The target is a TPM domain-containing protein from Bacteria candidate phyla.

Target sequence: MKFSGLLLKESLKDESVLDSVKITKTEIWNNVKNAVENQPKNWTAIFFEFEGTEDEADIKAEIMSRALRGLWYLNFSGNEKIYVVFPDNKFYKYQKGDKEKRQEAIDYGLTIGIPQDQLDWGE

Starting binder: VTPEEMLEIVKEELEKEFAKLEGIEDPKELSRAFLRILYDTAFDIVSRFRKEMKENGEDPEEFMKEFNEKWDKEKEKIKKEFKERYLN

A model of the two together, with the target as the first chain:
Amino acid sequence: MKFSGLLLKESLKDESVLDSVKITKTEIWNNVKNAVENQPKNWTAIFFEFEGTEDEADIKAEIMSRALRGLWYLNFSGNEKIYVVFPDNKFYKYQKGDKEKRQEAIDYGLTIGIPQDQLDWGE
Amino acid sequence: VTPEEMLEIVKEELEKEFAKLEGIEDPKELSRAFLRILYDTAFDIVSRFRKEMKENGEDPEEFMKEFNEKWDKEKEKIKKEFKERYLN
Repeated sequence: MKFSGLLLKESLKDESVLDSVKITKTEIWNNVKNAVENQPKNWTAIFFEFEGTEDEADIKAEIMSRALRGLWYLNFSGNEKIYVVFPDNKFYKYQKGDKEKRQEAIDYGLTIGIPQDQLDWGE
Repeated sequence: VTPEEMLEIVKEELEKEFAKLEGIEDPKELSRAFLRILYDTAFDIVSRFRKEMKENGEDPEEFMKEFNEKWDKEKEKIKKEFKERYLN
């Protein structure tokens, strides 16, 4: 199963996590309007893919969670499930279209200080 | 350290860590424990090595490209061998 996702290079305290994914596109986002004081205003968006089972994706989410700085998140999805990964061993995995689980992930992101307008992943 | 030597370090550490699989009887638990060991061990070694290279003022990128090519092949071989033992 192929998983695809998005992370910001500036979100990583350990870039070694990138060694295990295929980077498909890199974009520079300049003057990010909703960046907060502890975030740079220019972000490097890394679009990535990896292949694996759902168990392997769960483990990837755990490793990525350990590699994230505070106030950041990343997301990736497979065929039917979305992963939203937060720092400090926290991630949400839910079925695409599950509005309740999506809101739970948003609420969590708000509690750790992520602005609501950054919590805008697809699905 | 060369990319080949780093691969051998990863493989040696994996052999030690795979001893932790002894006594796990549930196939689903065994598979998850195997995958966790496989990915955690490699990640931890790579992370330490990248930090050491940066502390020494070295650019890791060509080294890591060669290592990752070797590790991707070896990782798939290890997974295949585990699957064969698990199914047998």

All structures and outcomes here are computational predictions, and none has been tested experimentally.

## Mutant 1: K79->P

We begin with K79->P, which greatly diminishes predicted binding relative to the parent, the starting binder. K79, on the binder's third helix, forms a salt bridge with target E56, whereas proline makes no lasting contact. Binder N68, on the same helix, also loses its hydrogen bond and packing with target D19. Proline has no backbone NH to donate, so it probably disturbs the helix as well as removing the charge.

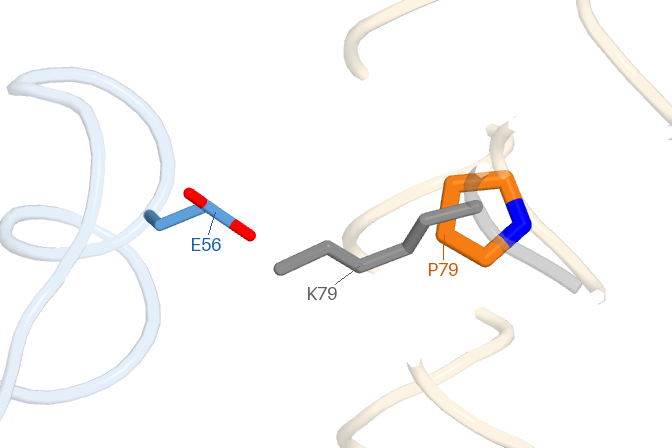
K79->P near target E56, with the old side chain in gray, the new one in orange and target residues in blue. Dashes in these pictures mark polar contacts in a single prediction; a bond that most other predictions lack is treated as absent in the text.

## Mutant 2: F43->L, V46->N, M64->R

Carrying F43->L, V46->N and M64->R, the modelled complex appears less stable than the parent's. F43, on the binder's second helix, lies against target D14, S16, V17 and I63, and leucine keeps only S16 and V17. N46 gains a hydrogen bond and R64 a salt bridge to target D19, but binder N68 loses its hydrogen bond there and binder D44 its salt bridge to target R66. The new polar contacts do not seem to cover the losses.

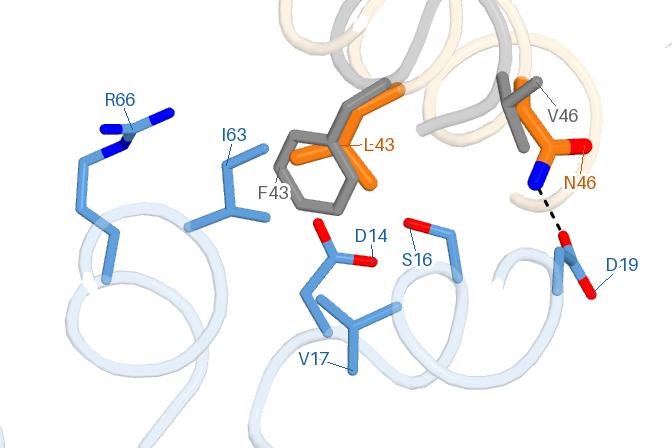
F43->L and V46->N with target D14, S16, V17, D19, I63 and R66.

## Mutant 3: L35->V, R36->Q, Y39->F

In the model, the mutant with L35->V, R36->Q and Y39->F binds far less favorably than the parent. All three sit on the binder's second helix and now pack against target I59. However, Q36 gives up the salt bridge to target E62, which binder R32 takes over, and F39 lacks the hydroxyl that bonded to target E56. The bridge from binder D44 to target R66 goes too. Leaving E56 without that donor is a plausible cost, though it is not tested alone.

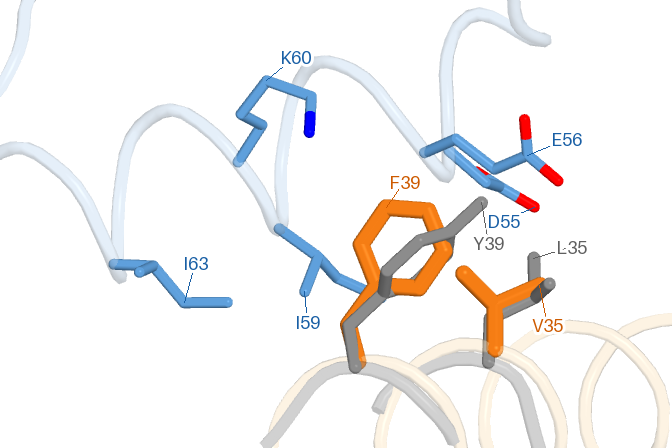
Y39->F and L35->V with target D55, E56, I59, K60 and I63.

## Mutant 4: F43->L, D44->R, K79->H

With F43->L, D44->R and K79->H together, the binder is predicted to bind far less strongly than the parent. L43 no longer reaches target D14. R44 replaces the acidic partner of target R66 with a like charge and finds no stable contact, while the shorter, mostly neutral H79 only grazes target E56. Two salt bridges and some packing disappear at once, so the blame cannot be divided.

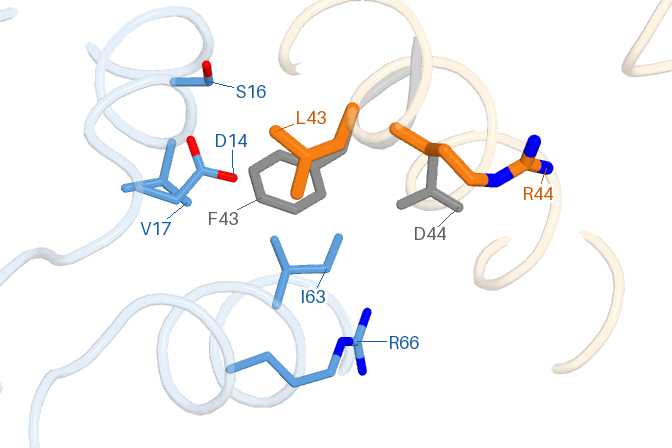
F43->L and D44->R with target D14, S16, V17, I63 and R66.

## Mutant 5: R32->F, F43->L, D44->H

Placed in the parent, R32->F, F43->L and D44->H shift predicted binding sharply for the worse. F32 packs against target D55 and I59 but cannot keep arginine's salt bridge to D55. H44 lets go of target R66, and L43 holds only target S16. The added packing looks a poor trade for two charge pairs and most of the F43 footprint.

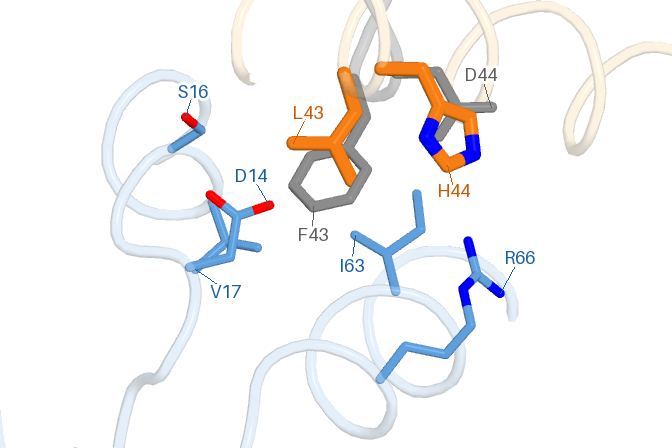
F43->L and D44->H beside target D14, S16, V17, I63 and R66.

## Mutant 6: R36->V, Y39->A, R50->Q

Under R36->V, Y39->A and R50->Q, predicted binding is much worse. The mutant has no reliable placement on the target, so we can only read what is taken away. In the parent these side chains make polar contacts to target E62, E56 and D19, respectively. Removing anchors all along the second helix may leave too little to position it.

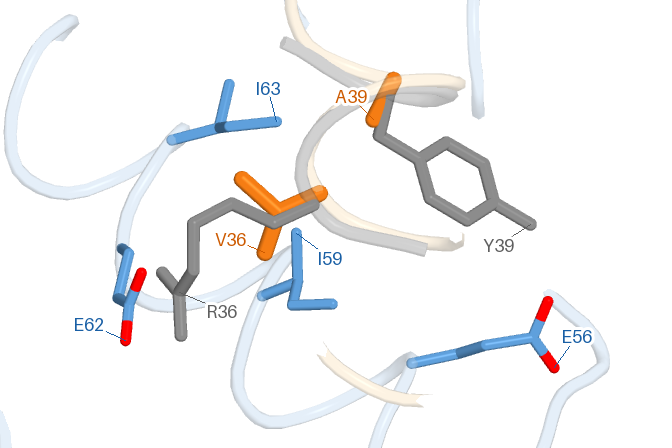
Y39->A and R36->V laid onto the parent's pose, with target E56, I59, E62 and I63.

## Mutant 7: R50->N

Next is R50->N alone, which diminishes predicted binding. Binder R50 packs against target S16 and forms a salt bridge with target D19. Asparagine hydrogen-bonds to both, but is short and uncharged. Elsewhere, binder F43 loses target D14 and binder D44 loses target R66. Neutral hydrogen bonds appear not to replace arginine's combination of charge and packing.

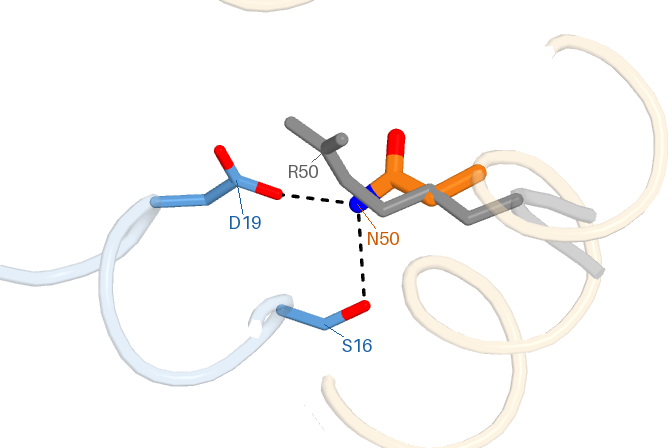
R50->N with target S16 and D19.

## Mutant 8: V46->S

With V46->S, the predicted complex appears more stable than the parent's. Both valine and serine only brush target S16 and D19, so the contacts do not explain the gain. A small hydroxyl may simply suit this polar edge better than a branched hydrocarbon. This mutant becomes the parent.

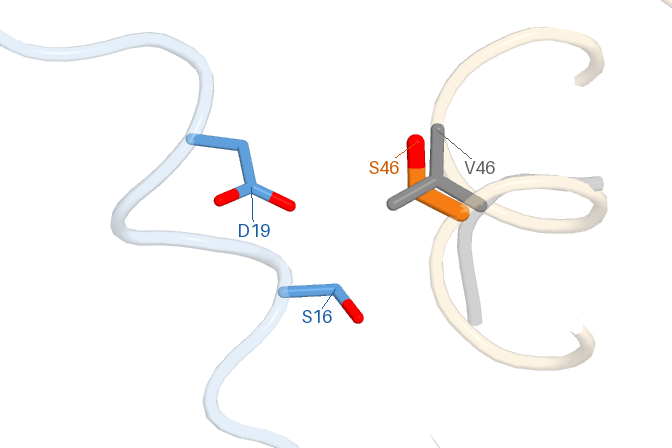
V46->S with target S16 and D19.

## Mutant 9: R50->K

Modelled with the target, the R50->K mutant binds less favorably than the parent. Lysine keeps the salt bridge to target D19 but loses the packing on target S16, and new contacts from binder R32 to target D58 and E62 do not compensate. Taken with the asparagine result, this suggests that position 50 benefits from arginine's broad guanidinium group as well as its charge.

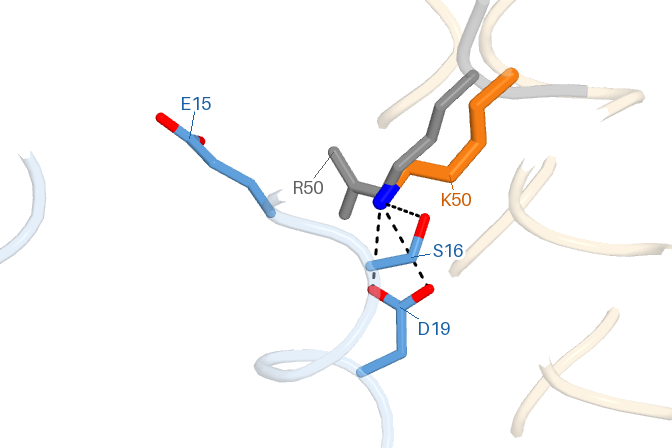
R50->K with target E15, S16 and D19.

## Mutant 10: R36->T, F43->M, S47->D

The mutant combining R36->T, F43->M and S47->D is expected to bind far less strongly than the parent. Binder S47 hydrogen-bonds to target D14 and makes a backbone hydrogen bond with target S16. Aspartate loses both and sets a negative charge beside D14, which is probably repulsive. Meanwhile M43 packs only on target I63, and T36 loses the bridge to target E62.

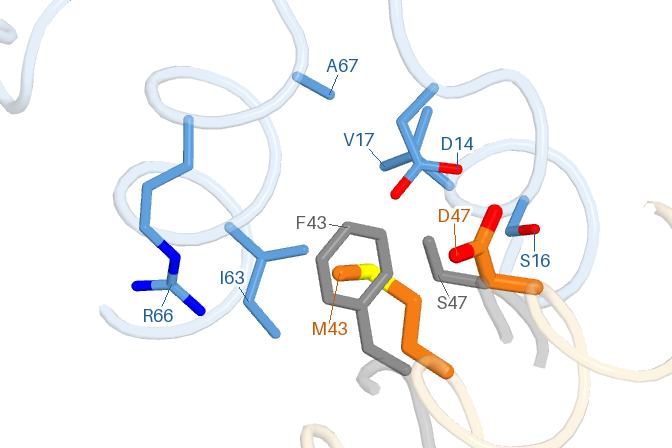
F43->M and S47->D with target D14, S16, V17, I63, R66 and A67.

## Mutant 11: Y39->H, R50->T, M64->N

Introducing Y39->H, R50->T and M64->N moves predicted binding strongly in the unfavorable direction. The model cannot place this binder with confidence, so there are no new contacts to inspect. Losing R50's hold on target S16 and D19 is a reasonable suspect, given the single substitutions there. We cannot separate that from changing Y39, which bonds to target E56, or M64, which skims target D19.

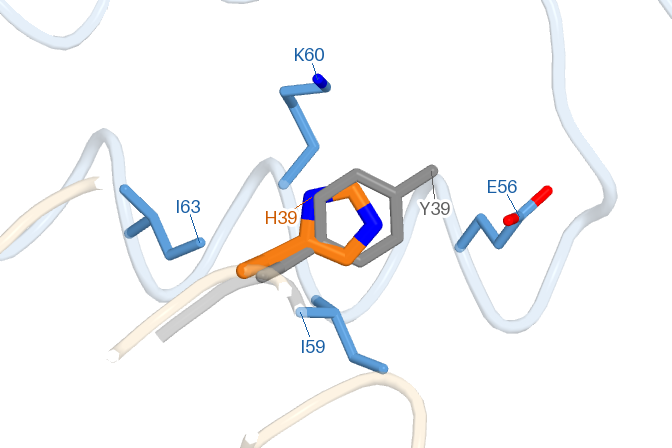
Y39->H with target E56, I59, K60 and I63.

## Mutant 12: D40->F, S46->V

Under D40->F and S46->V, modelled binding is worse. F40 exchanges a salt bridge to target R66 for packing across target I59, E62, I63 and R66, and binder N68 stops packing on target D19. Since V46 reverses an earlier gain, the decline need not come from the ring at position 40.

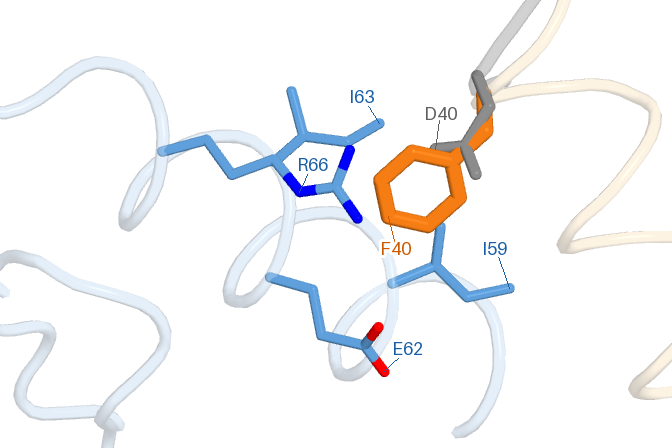
D40->F with target I59, E62, I63 and R66.

## Mutant 13: F43->M, M64->I

Here we examine F43->M with M64->I, and predicted binding is greatly diminished. M43 retains target S16, V17 and I63 but loses D14, while I64 packs on target D19 and binder S46 gains a hydrogen bond to it. These modest changes hardly explain so large a drop. Flexible methionine may fill the site less well than a rigid ring, and beta-branched isoleucine may suit the third helix poorly.

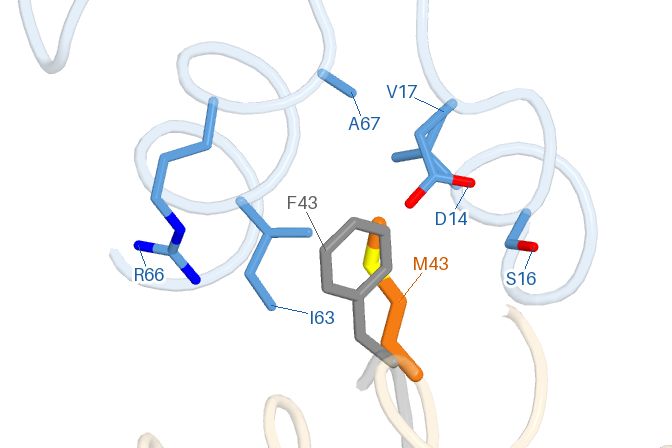
F43->M with target D14, S16, V17, I63, R66 and A67.

## Mutant 14: D40->W, A42->H

Carrying D40->W and A42->H, the complex is predicted to be more stable than the parent's. W40 gives up the salt bridge to target R66 and lies against target E62, I63 and R66. An indole is well suited to covering isoleucine and the aliphatic stems of charged side chains. H42 makes only a glancing contact with target D19, so tryptophan is the likelier contributor, although neither is tested alone. Both pass into the new parent.

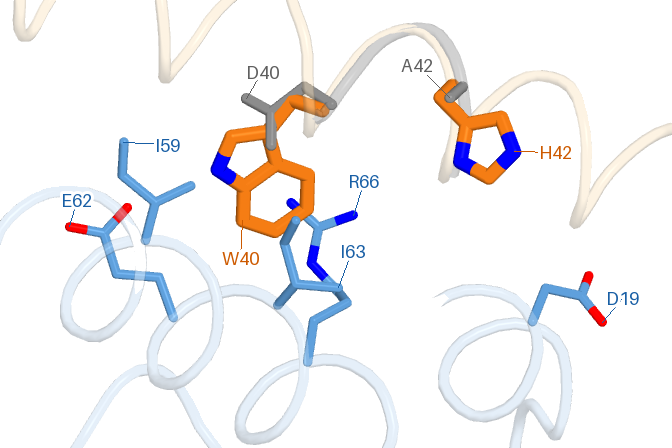
D40->W and A42->H with target D19, I59, E62, I63 and R66.

## Mutant 15: W40->Y, K79->A

In the computed complex, the mutant with W40->Y and K79->A binds less favorably than the parent. Y40 still packs on target I63 and R66 and hydrogen-bonds to target E62, but binder F43 loses its contact with R66. A79 cannot bridge to target E56. Either the smaller ring or the missing charge could be responsible.

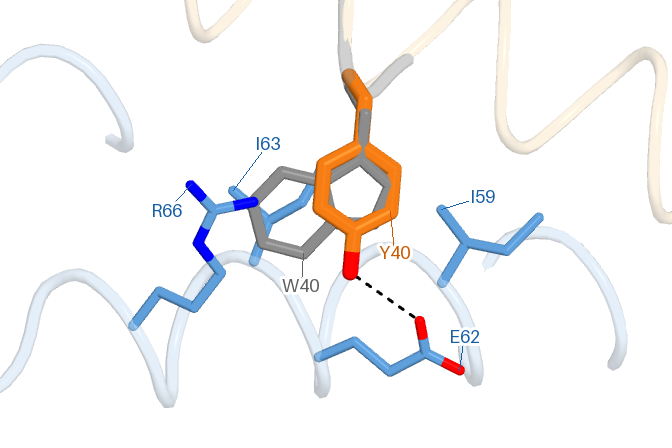
W40->Y with target I59, E62, I63 and R66.

## Mutant 16: F43->L

Assessed on its own, F43->L is predicted to bind less strongly than the parent. Leucine keeps target S16, V17 and I63 but loses D14 and R66, the outer edges of the phenyl ring's footprint. New salt bridges from binder R32 to target D58 and binder D44 to target R66 do not make up the difference. This isolates a cost for leucine and suggests that spanning the whole patch matters.

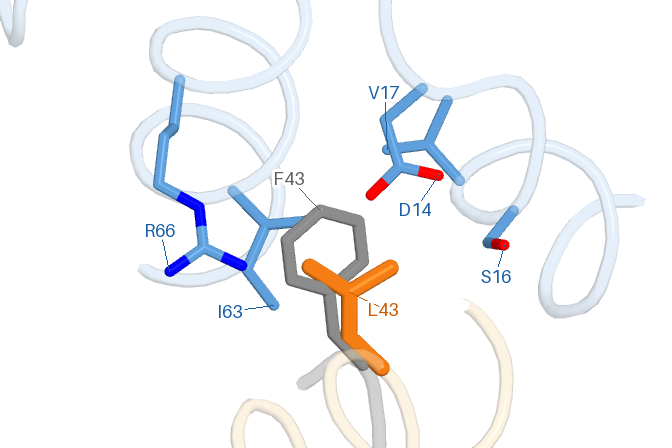
F43->L with target D14, S16, V17, I63 and R66.

## Mutant 17: L35->E, F43->Y, D44->W

Built into the parent, L35->E, F43->Y and D44->W shift predicted binding unfavorably. Y43 keeps most of the ring's packing and hydrogen-bonds to target D14, though it loses target S16, and W44 packs on target R66. E35, however, puts a carboxylate next to target D55 and E56. That repulsion could be masking neutral or useful changes at the other two positions.

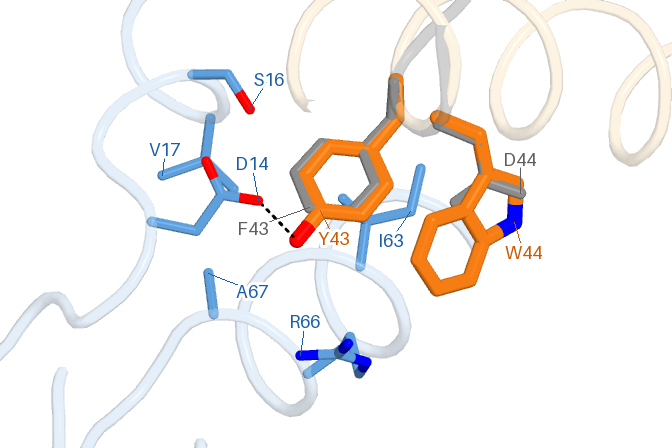
F43->Y and D44->W with target D14, S16, V17, I63, R66 and A67.

## Mutant 18: L35->M, F43->L

Under L35->M and F43->L, computed binding is much worse. L43 again loses target D14 and R66, while M35 packs on target E56 just as leucine does. The drop is larger than for F43->L alone in the same parent, which points to an added cost from methionine that the contacts do not reveal.

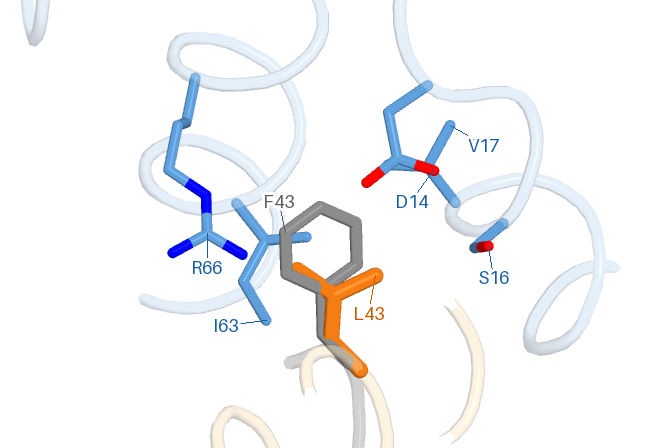
F43->L among target D14, S16, V17, I63 and R66.

## Mutant 19: A19->P, R36->S, Y39->H

Here the substitutions are A19->P, R36->S and Y39->H, and predicted binding is enhanced. Binder P19, in the first helix, makes no lasting target contact. H39 preserves the hydrogen bond to target E56 while shedding tyrosine's packing, and S36 trades the bridge to target E62 for contact with target I59. Binder R32 now packs on target D58 and I59 and bridges to D58, perhaps because smaller neighbors give it room. No one substitution can take the credit, but H39 is evidently tolerated here, despite the result of mutant 11. All three are kept.

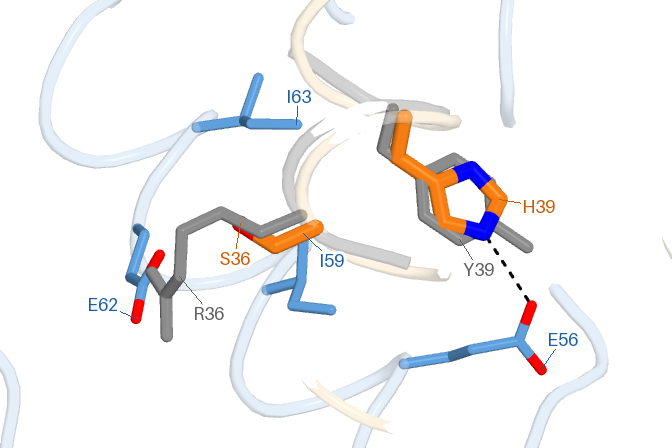
Y39->H and R36->S with target E56, I59, E62 and I63.

## What this target wants from a binder

The best design overall is mutant 19, carrying A19->P, R36->S, Y39->H, D40->W, A42->H and V46->S. It is predicted to bind far better than the starting binder, with a confidently modelled interface.

Final binder: VTPEEMLEIVKEELEKEFPKLEGIEDPKELSRAFLSILHWTHFDISSRFRKEMKENGEDPEEFMKEFNEKWDKEKEKIKKEFKERYLN

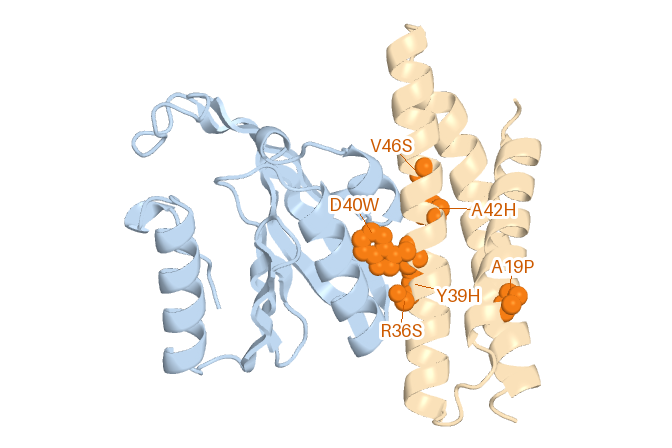
The final complex, with the target in pale blue, the binder in pale orange and side chains that differ from the start as orange spheres.

The predictions favor a binder whose second helix lays aromatic rings on a small hydrophobic patch and meets the surrounding acids with positive charges and hydrogen-bond donors. At the center, binder F43 spans target D14, S16, V17, I63 and R66. Beside it, binder W40 covers target E62, I63 and R66 and, in the final model, hydrogen-bonds to E62.

At one end, the models favor arginine at binder position 32, facing target D55, D58 and E62. Target E56 is met by leucine at binder position 35, a donor such as histidine at 39 and lysine at 79 on the third helix. Position 36 can be as small as serine, at least alongside H39. At the other end, binder R50 engages target S16 and D19, binder S47 bonds to target D14 and S16, and serine is preferred to valine at 46.

The predictions argue most directly against leucine at binder position 43, lysine or asparagine at 50, and proline at 79. Evidence from combined substitutions also disfavors methionine at 35 or 43, and acidic side chains at 35 or 47, where they face the target's own carboxylates.